# Varying a minibinder against a Thermus chemoreceptor zinc-binding domain-containing protein

Target sequence, possibly one domain of the protein: MLEAIVLAHLRYLENVERFMEGGPEPALTPPTECSLGRWLAGEGRGAYGHLPAFQEVVSLHERFHSLTAEAVSLKQEGKEAEARERMNEAYRLFGRIEHLLLRLDEERL

Starting binder sequence: MSEEEFEEAMERFFRSEAFRALERNPSSEYVNRIVSELKTTLFLFERLRRRKRRAGERLTEREKAEYEEEFYLLADRLAEEYAKYLRRQ

A model of the two together, with the target as the first chain:
Amino acid sequence: MLEAIVLAHLRYLENVERFMEGGPEPALTPPTECSLGRWLAGEGRGAYGHLPAFQEVVSLHERFHSLTAEAVSLKQEGKEAEARERMNEAYRLFGRIEHLLLRLDEERL
Amino acid sequence: MSEEEFEEAMERFFRSEAFRALERNPSSEYVNRIVSELKTTLFLFERLRRRKRRAGERLTEREKAEYEEEFYLLADRLAEEYAKYLRRQ
Repeated sequence: MLEAIVLAHLRYLENVERFMEGGPEPALTPPTECSLGRWLAGEGRGAYGHLPAFQEVVSLHERFHSLTAEAVSLKQEGKEAEARERMNEAYRLFGRIEHLLLRLDEERL
Repeated sequence: MSEEEFEEAMERFFRSEAFRALERNPSSEYVNRIVSELKTTLFLFERLRRRKRRAGERLTEREKAEYEEEFYLLADRLAEEYAKYLRRQ
């Protein structure tokens, strides 16, 4: 389950990165509609909602989507360096999100 | 490919010049992320295999395919970044 969620977000990031490199405009999924967002609102909340790490994932995930949306907008405005800065932070946040998700999964095991 | 063949393929990729060069000197935060995700893919795959063996089960074809898809997506992107890296040398 978590692996599929991670994979979906890697593919999302690839689509955004290709746009930053001059490729087609990506589809920007709202944080509530992506696979992680649905998991956080449903099954994940039931299993982990009492844990502080879970709430941190919720917060970071919302910021992650905001950063990628900002990066796309900045790229469209021709603000290349600012767009890249947003993407770099999005990559860092996703690394933190992944780390926290792995910790939550380990505590269930 | 078999679970064993896939694991060996992942390990072989980690010994490649593309992986080792970019792990040592990532050209961007994106490249740094790809390197990390490749390692995590192997870690999660091995962990899932151990859980399955303890339960007397094997990975389904779908479970295996999801790891294969993730790994080769990332490996292909790293190879592309390595080509850019070489052009900048």

The site on this Thermus protein was a helical surface where target Leu7, Leu10 and Tyr91 lay among charged residues, including Arg11, Glu14, Glu21 and Glu98. The 89-residue binder faced it with helices 3 and 4.

Every structure and binding effect described here was computed, not measured. Each variant was built on the current lead, initially the starting binder, and its changes were kept only if predicted binding improved.

## 1. Arg33→Phe and Glu66→Gln

On binder helix 3, Arg33 lay against target Tyr91 and formed a salt bridge with target Glu98. On helix 4, Glu66 grazed target Leu7. Together, the changes gave improved predicted affinity, and this variant became the current lead.

Phe33 nestled among target Leu10, Leu13, Tyr91 and Phe94, while Gln66 met target Ala4. That hydrophobic patch probably suited a ring better than a charge, though neither change was tested alone.

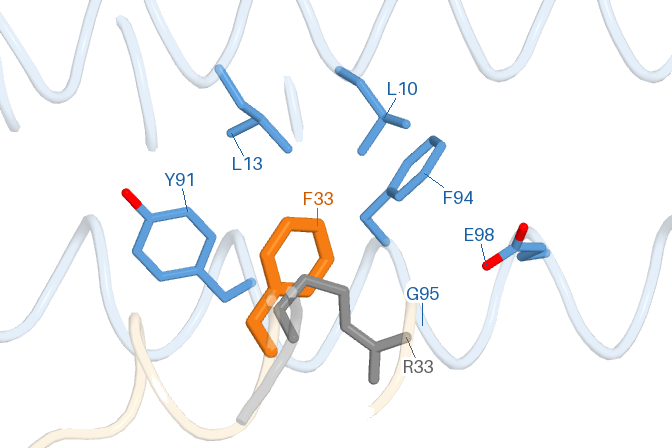
Arg33→Phe (old side chain gray, new orange) beside target Leu10, Leu13, Tyr91 and Phe94 (blue). Only one of the repeated predictions is pictured each time, with dashes for its possible hydrogen bonds; the discussion ignores those that don't recur across predictions.

## 2. Leu74→Gly and Arg77→Val

On helix 4, Leu74 touched target Leu10, and Arg77 formed salt bridges with target Glu14 and Glu21. With both changes applied, binding was predicted to go down.

Neither replacement kept a steady contact. Lost packing and charge pairing probably contributed, and glycine may also have loosened the helix.

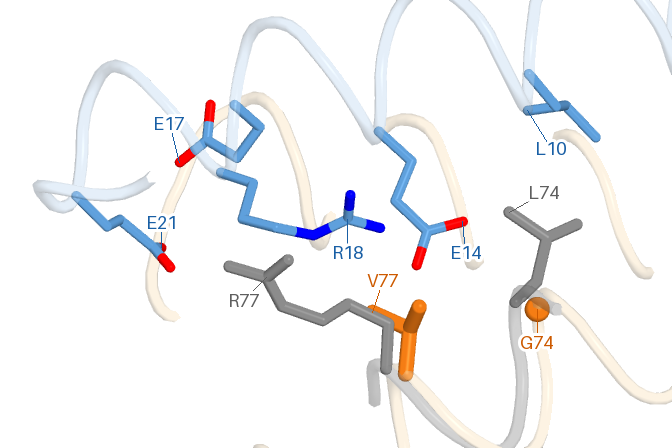
Leu74→Gly and Arg77→Val near target Leu10, Glu14 and Glu21.

## 3. Glu69→Thr and Arg77→Tyr

Glu69, on helix 4, touched target Leu7 and paired with target Arg11, while Arg77 bridged target Glu14 and Glu21. The modelled consequence for complex formation was a large loss.

Thr69 scarcely reached target Arg11, and Tyr77 found no stable partner, suggesting that removing salt bridges at both positions was costly.

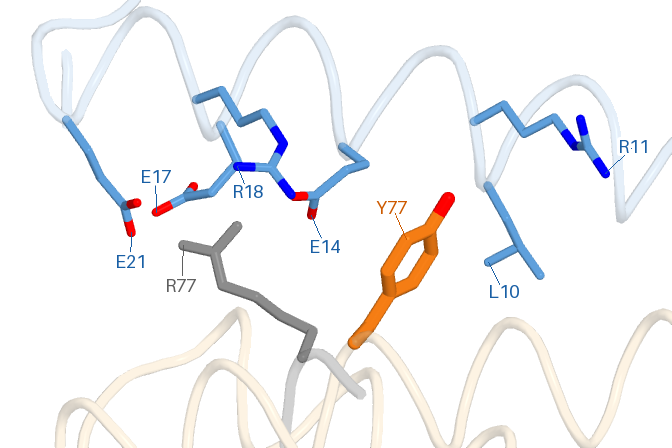
Arg77→Tyr with target Glu14, Arg18 and Glu21.

## 4. Tyr30→Trp

Tyr30, on helix 3, hydrogen-bonded to target Glu14 and rested against target Glu17 and Tyr91. Compared with the current lead, the change was predicted to roughly preserve affinity.

Trp30 touched all three without the hydrogen bond, so that bond appeared dispensable.

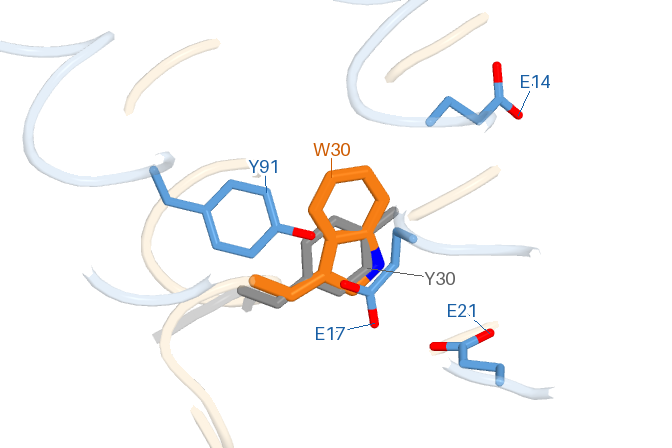
Tyr30→Trp beside target Glu14, Glu17 and Tyr91.

## 5. Tyr30→Lys and Phe33→Leu

Both original rings touched target Tyr91, with Phe33 covering the surrounding hydrophobic patch. This variant was a far weaker predicted hit than the current lead.

Lys30 gained salt bridges to target Glu17 and Glu21, but Leu33 no longer reached target Leu10 or Leu13. The new charge pairs may have been a poor trade for aromatic packing.

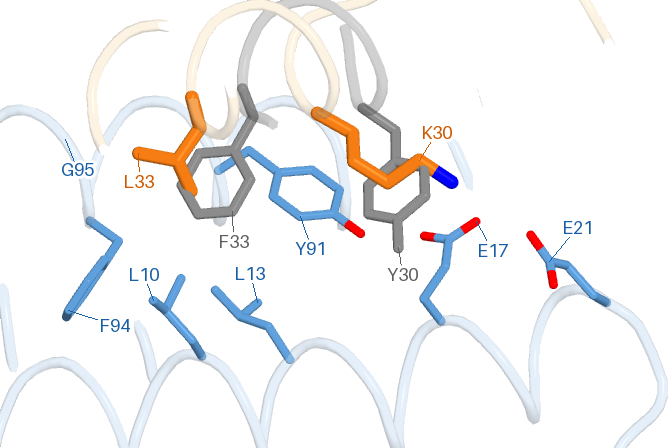
Tyr30→Lys and Phe33→Leu with target Leu10, Leu13, Glu17, Glu21 and Tyr91.

## 6. Glu37→Arg and Glu69→Arg

Glu37, on helix 3, sat near the like charge of target Glu98, whereas Glu69 paired with target Arg11. The variant was expected to bind far more weakly than the current lead.

Arg37 paired with target Glu98, but Arg69 confronted target Arg11, and binder Leu73 lost packing. Those costs probably outweighed the new salt bridge.

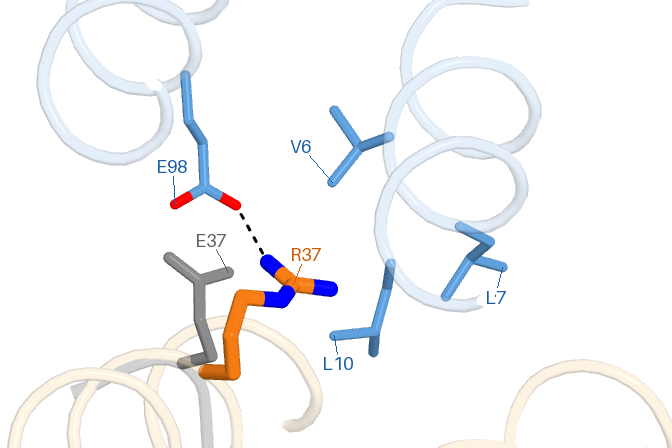
Glu37→Arg near target Leu10 and Glu98.

## 7. Glu69→Ala and Glu70→Asp

Glu69 paired with target Arg11, and neighbouring Glu70 touched target Leu10 close to target Glu98. Introducing both changes left predicted affinity about the same.

Ala69 made little contact, but Asp70 met target Leu7 and took over the bridge to target Arg11, which plausibly compensated.

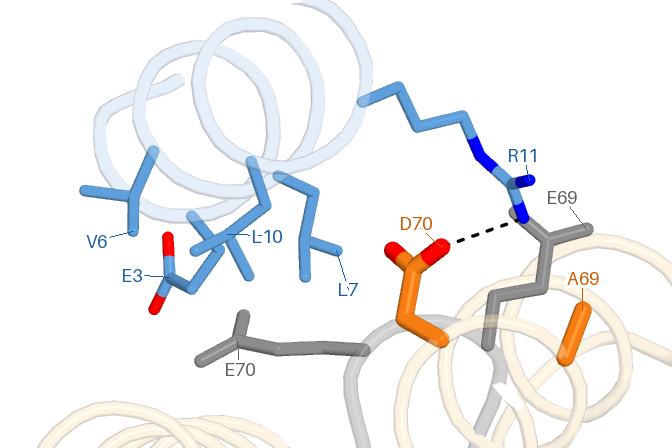
Glu69→Ala and Glu70→Asp beside target Leu7, Leu10 and Arg11.

## 8. Glu81→Asp

Glu81, on helix 4, lay near another acid, target Glu21. With the side chain shortened, computed binding went down.

Asp81 had no lasting target contact, and binder Lys84 lost its salt bridge to target Glu21, so the cost may have been indirect.

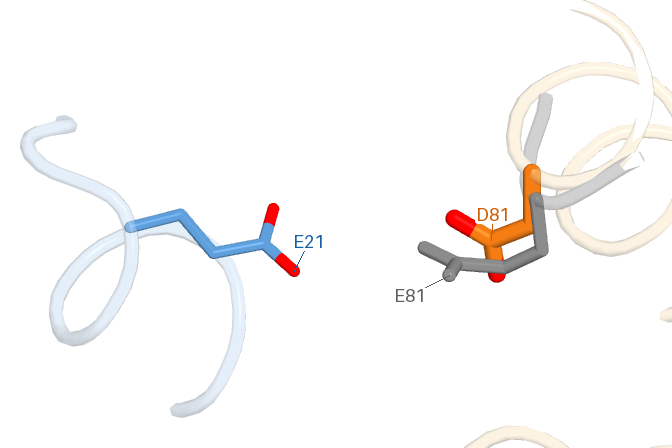
Glu81→Asp near target Glu21.

## 9. Arg77→His

Arg77 paired with target Glu14 and Glu21 despite the nearby positive charge of target Arg18. For complex formation, the predicted result was a large loss.

His77 hydrogen-bonded to target Glu14 and Arg18, but the salt bridges disappeared. This single change suggested that a short, mostly neutral ring could not replace arginine's reach and charge.

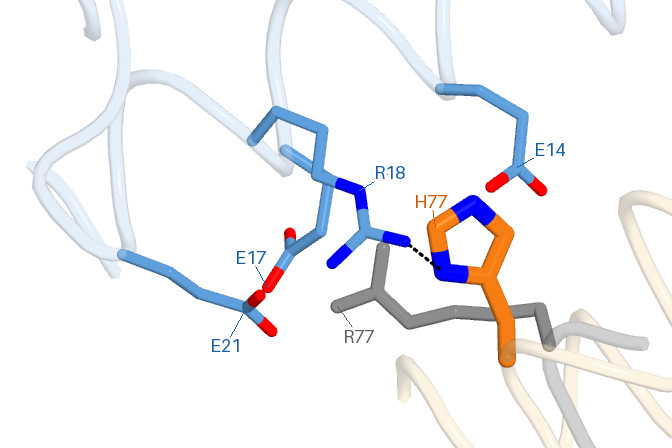
Arg77→His with target Glu14, Arg18 and Glu21.

## 10. Tyr30→Val

Tyr30 contacted target Glu14, Glu17 and Tyr91. Valine was predicted to keep affinity near that of the current lead.

Val30 retained only the contact with target Tyr91, while binder Arg77 gained a bridge to target Glu17. A ring seemed optional at position 30.

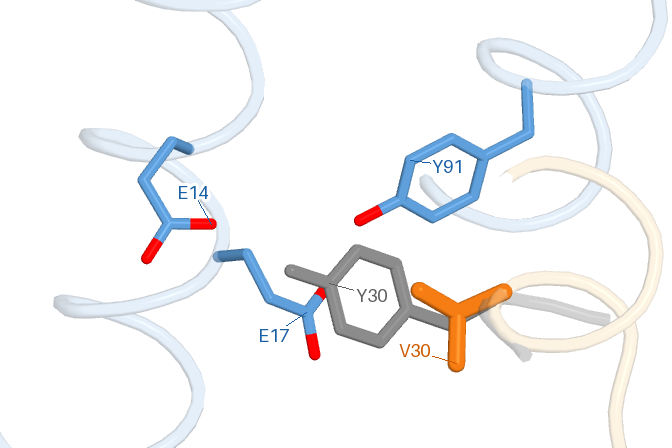
Tyr30→Val beside target Glu14, Glu17 and Tyr91.

## 11. Glu69→Arg and Lys84→Ala

On helix 4, Glu69 and Lys84 formed salt bridges with target Arg11 and Glu21, respectively. The variant was modelled as a weaker hit than the current lead.

Both bridges vanished, and Arg69 again faced target Arg11. Repulsion and lost pairing were likely causes, although their shares could not be separated.

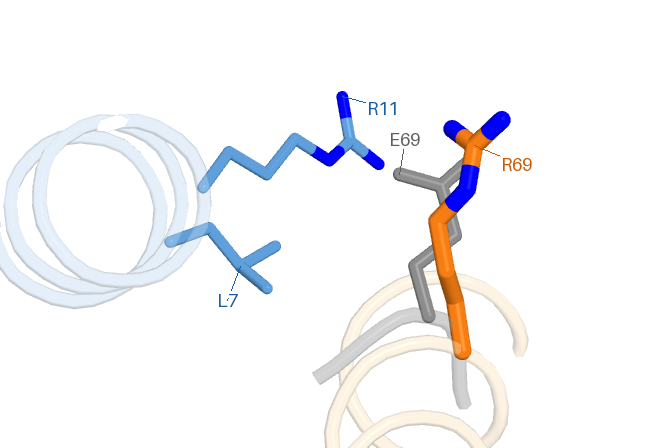
Glu69→Arg near target Leu7 and Arg11.

## 12. Leu74→Trp

Leu74 rested on target Leu10. The tryptophan variant was expected to bind less tightly than the current lead.

Trp74 touched target Leu10 and Glu14, but contacts shifted elsewhere, and binder Arg51 lost its bridge to target Asp105. The bulky ring may have altered how the helices sat.

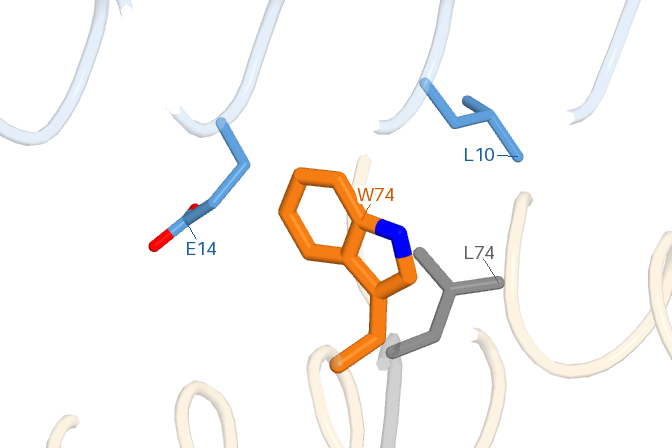
Leu74→Trp with target Leu10 and Glu14.

## 13. Tyr30→Phe and Tyr67→Phe

Tyr30 hydrogen-bonded to target Glu14, and Tyr67, on helix 4, to target Glu3. Removing both hydroxyl groups compromised predicted affinity.

The rings kept their packing but lost the hydrogen bonds. Since position 30 had tolerated that loss before, the bond from Tyr67 may have mattered more in this lead.

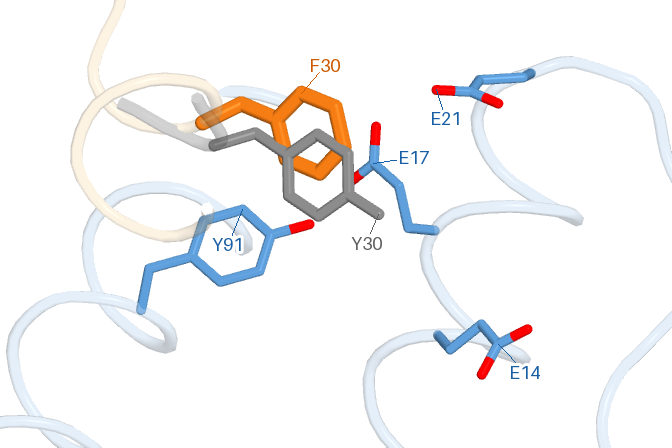
Tyr30→Phe beside target Glu14, Glu17 and Tyr91.

## 14. Tyr30→Phe and Leu73→Arg

Tyr30 bonded to target Glu14, while Leu73, on helix 4, lay against target Leu10 and Arg11. When both were changed, predicted binding fell.

Phe30 kept its packing without the bond. Arg73 paired with target Glu14 but approached target Arg11, probably exchanging useful nonpolar contact for repulsion.

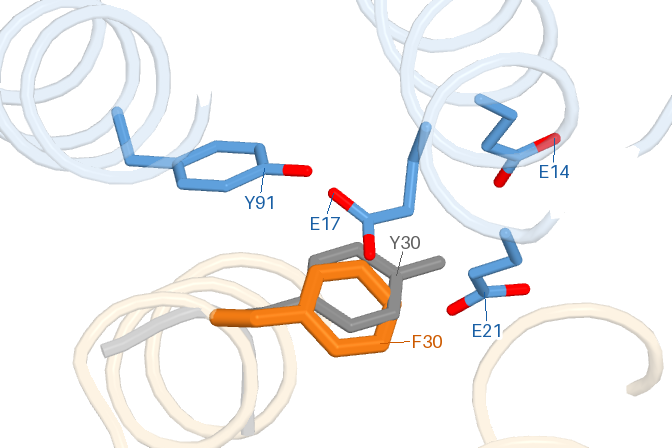
Tyr30→Phe with target Glu14, Glu17, Glu21 and Tyr91.

## 15. Glu37→Gly and Glu70→Thr

Both binder glutamates sat near target Glu98, and Glu70 also touched target Leu10. The computed effect on complex formation was a gain, making this variant the current lead.

Gly37 only brushed target Leu10, Thr70 met target Leu7, and binder Thr40 gained a hydrogen bond to target Glu98. Relief of repulsion between acids was a likely reason, though neither change could be credited alone.

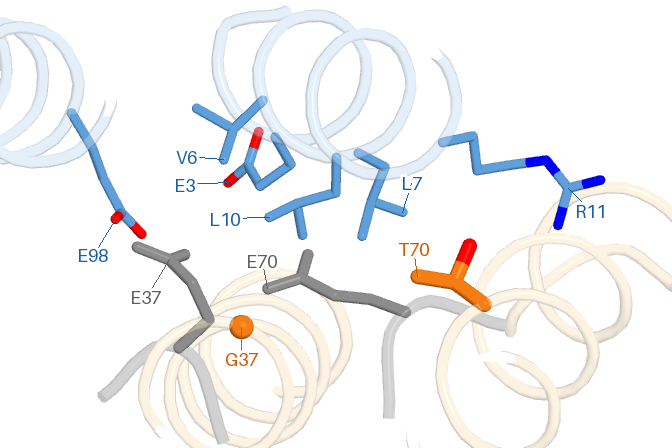
Glu37→Gly and Glu70→Thr near target Leu7, Leu10 and Glu98.

## 16. Phe43→Tyr and Leu44→Phe

On helix 3, Phe43 touched target Leu102, and Leu44 touched target Glu3 and Val6. Relative to the new lead, the pair was predicted to reduce affinity.

Those contacts all persisted, and Phe44 also reached target Leu102, so the contacts did not explain the decline.

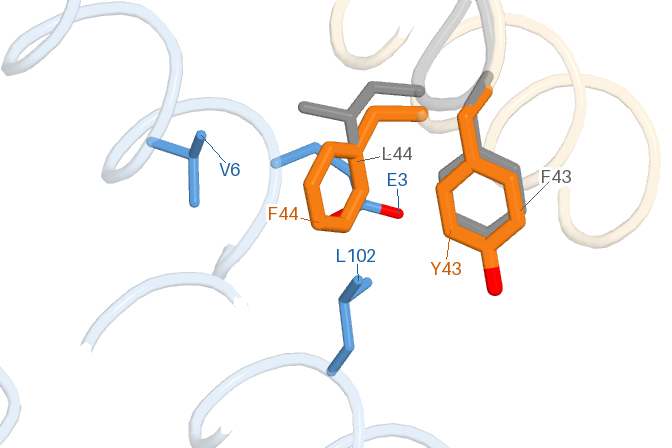
Phe43→Tyr and Leu44→Phe beside target Glu3, Val6 and Leu102.

## 17. Tyr67→Phe

In the current lead, Tyr67 leaned on target Leu7. The phenylalanine variant was a stronger predicted hit and became the current lead.

Phe67 touched target Glu3 and Leu7, while binder Thr70 and Leu73 gained contact with target Arg11. Unlike in variant 13, there was no hydrogen bond to target Glu3 to lose, so shedding the hydroxyl may have allowed closer packing at little cost.

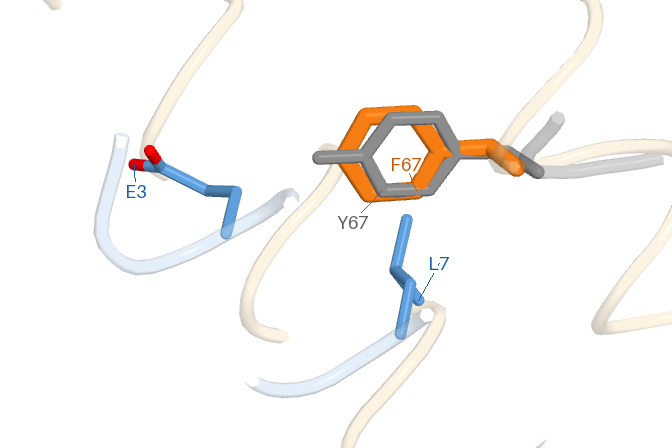
Tyr67→Phe with target Glu3 and Leu7.

## 18. Leu48→Tyr and Arg77→Lys

Leu48, on helix 3, touched target Glu3, and Arg77 paired with target Glu14. This variant was expected to bind more weakly than the current lead.

Both replacements kept those contacts, but binder Glu69 and Thr70 lost their packing against target Arg11, a possible indirect cause.

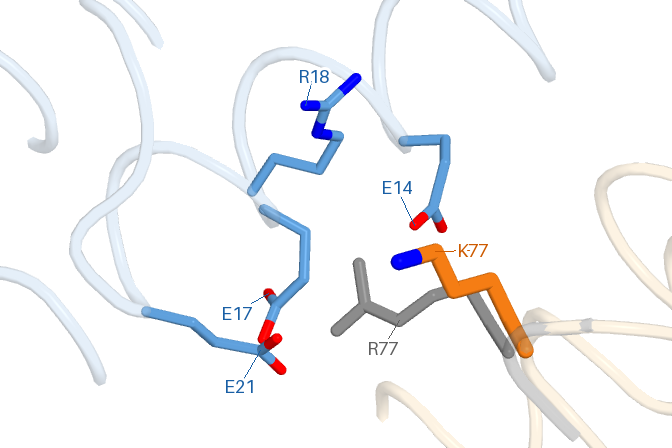
Arg77→Lys near target Glu14 and Arg18.

## 19. Tyr30→Phe and Thr41→Ile

On helix 3, Tyr30 hydrogen-bonded to target Glu14, and Thr41 touched target Leu7. With both changes introduced, predicted affinity was roughly conserved, and the current lead stayed.

Phe30 lost the bond, and Ile41 met target Leu10 instead of Leu7, apparently a near-even exchange.

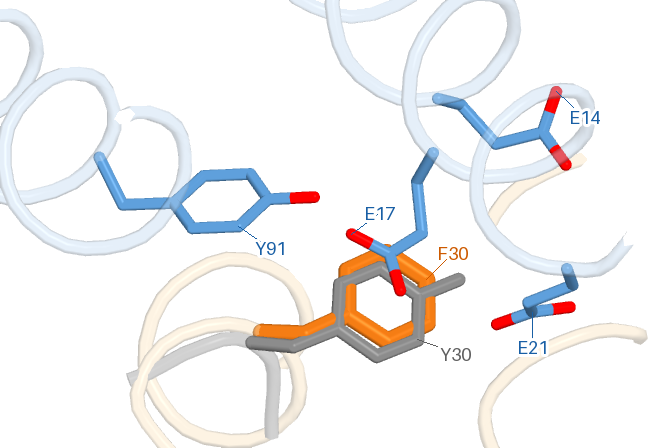
Tyr30→Phe near target Glu14, Glu17 and Tyr91.

## The final design

Variant 17 was the best overall: MSEEEFEEAMERFFRSEAFRALERNPSSEYVNFIVSGLKTTLFLFERLRRRKRRAGERLTEREKAQFEETFYLLADRLAEEYAKYLRRQ

It carried Arg33→Phe, Glu37→Gly, Glu66→Gln, Tyr67→Phe and Glu70→Thr. Its interface was modelled with confidence, and its predicted binding was far better than the starting binder's.

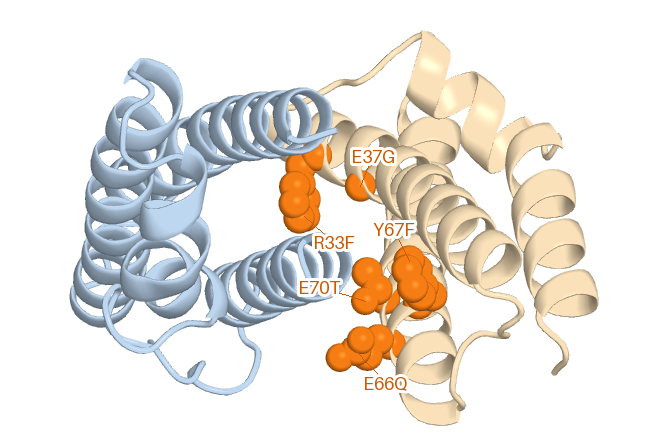
The final complex, with the target pale blue, the binder pale orange and side chains that differ from the start as orange spheres.

## What this target wants from a binder

On binder helix 3, the predictions favored phenylalanine at 33 against target Leu10, Leu13 and Tyr91. They also favored small, uncharged residues at 37 and, on helix 4, at 70, with binder Thr40 bonding to target Glu98. These preferences came from paired changes. Position 30 was more permissive, accepting tryptophan or valine against target Tyr91.

On helix 4, they favored arginine at 77 beside target Glu14 and leucines at 73 and 74. Phenylalanine was preferred at 67 once tyrosine there had no hydrogen bond to the target. Salt bridges completed the final interface, from binder Glu29 to target Arg92, and from binder Arg47 and Arg51 to target Glu3.

The predictions disfavored variants that replaced binder Arg77, shortened Glu81, placed positive charge near target Arg11, or added bulk at 74 or at 43 and 44 together. Extra contacts alone did not ensure better predicted binding, and a change's value could depend on the rest of the binder.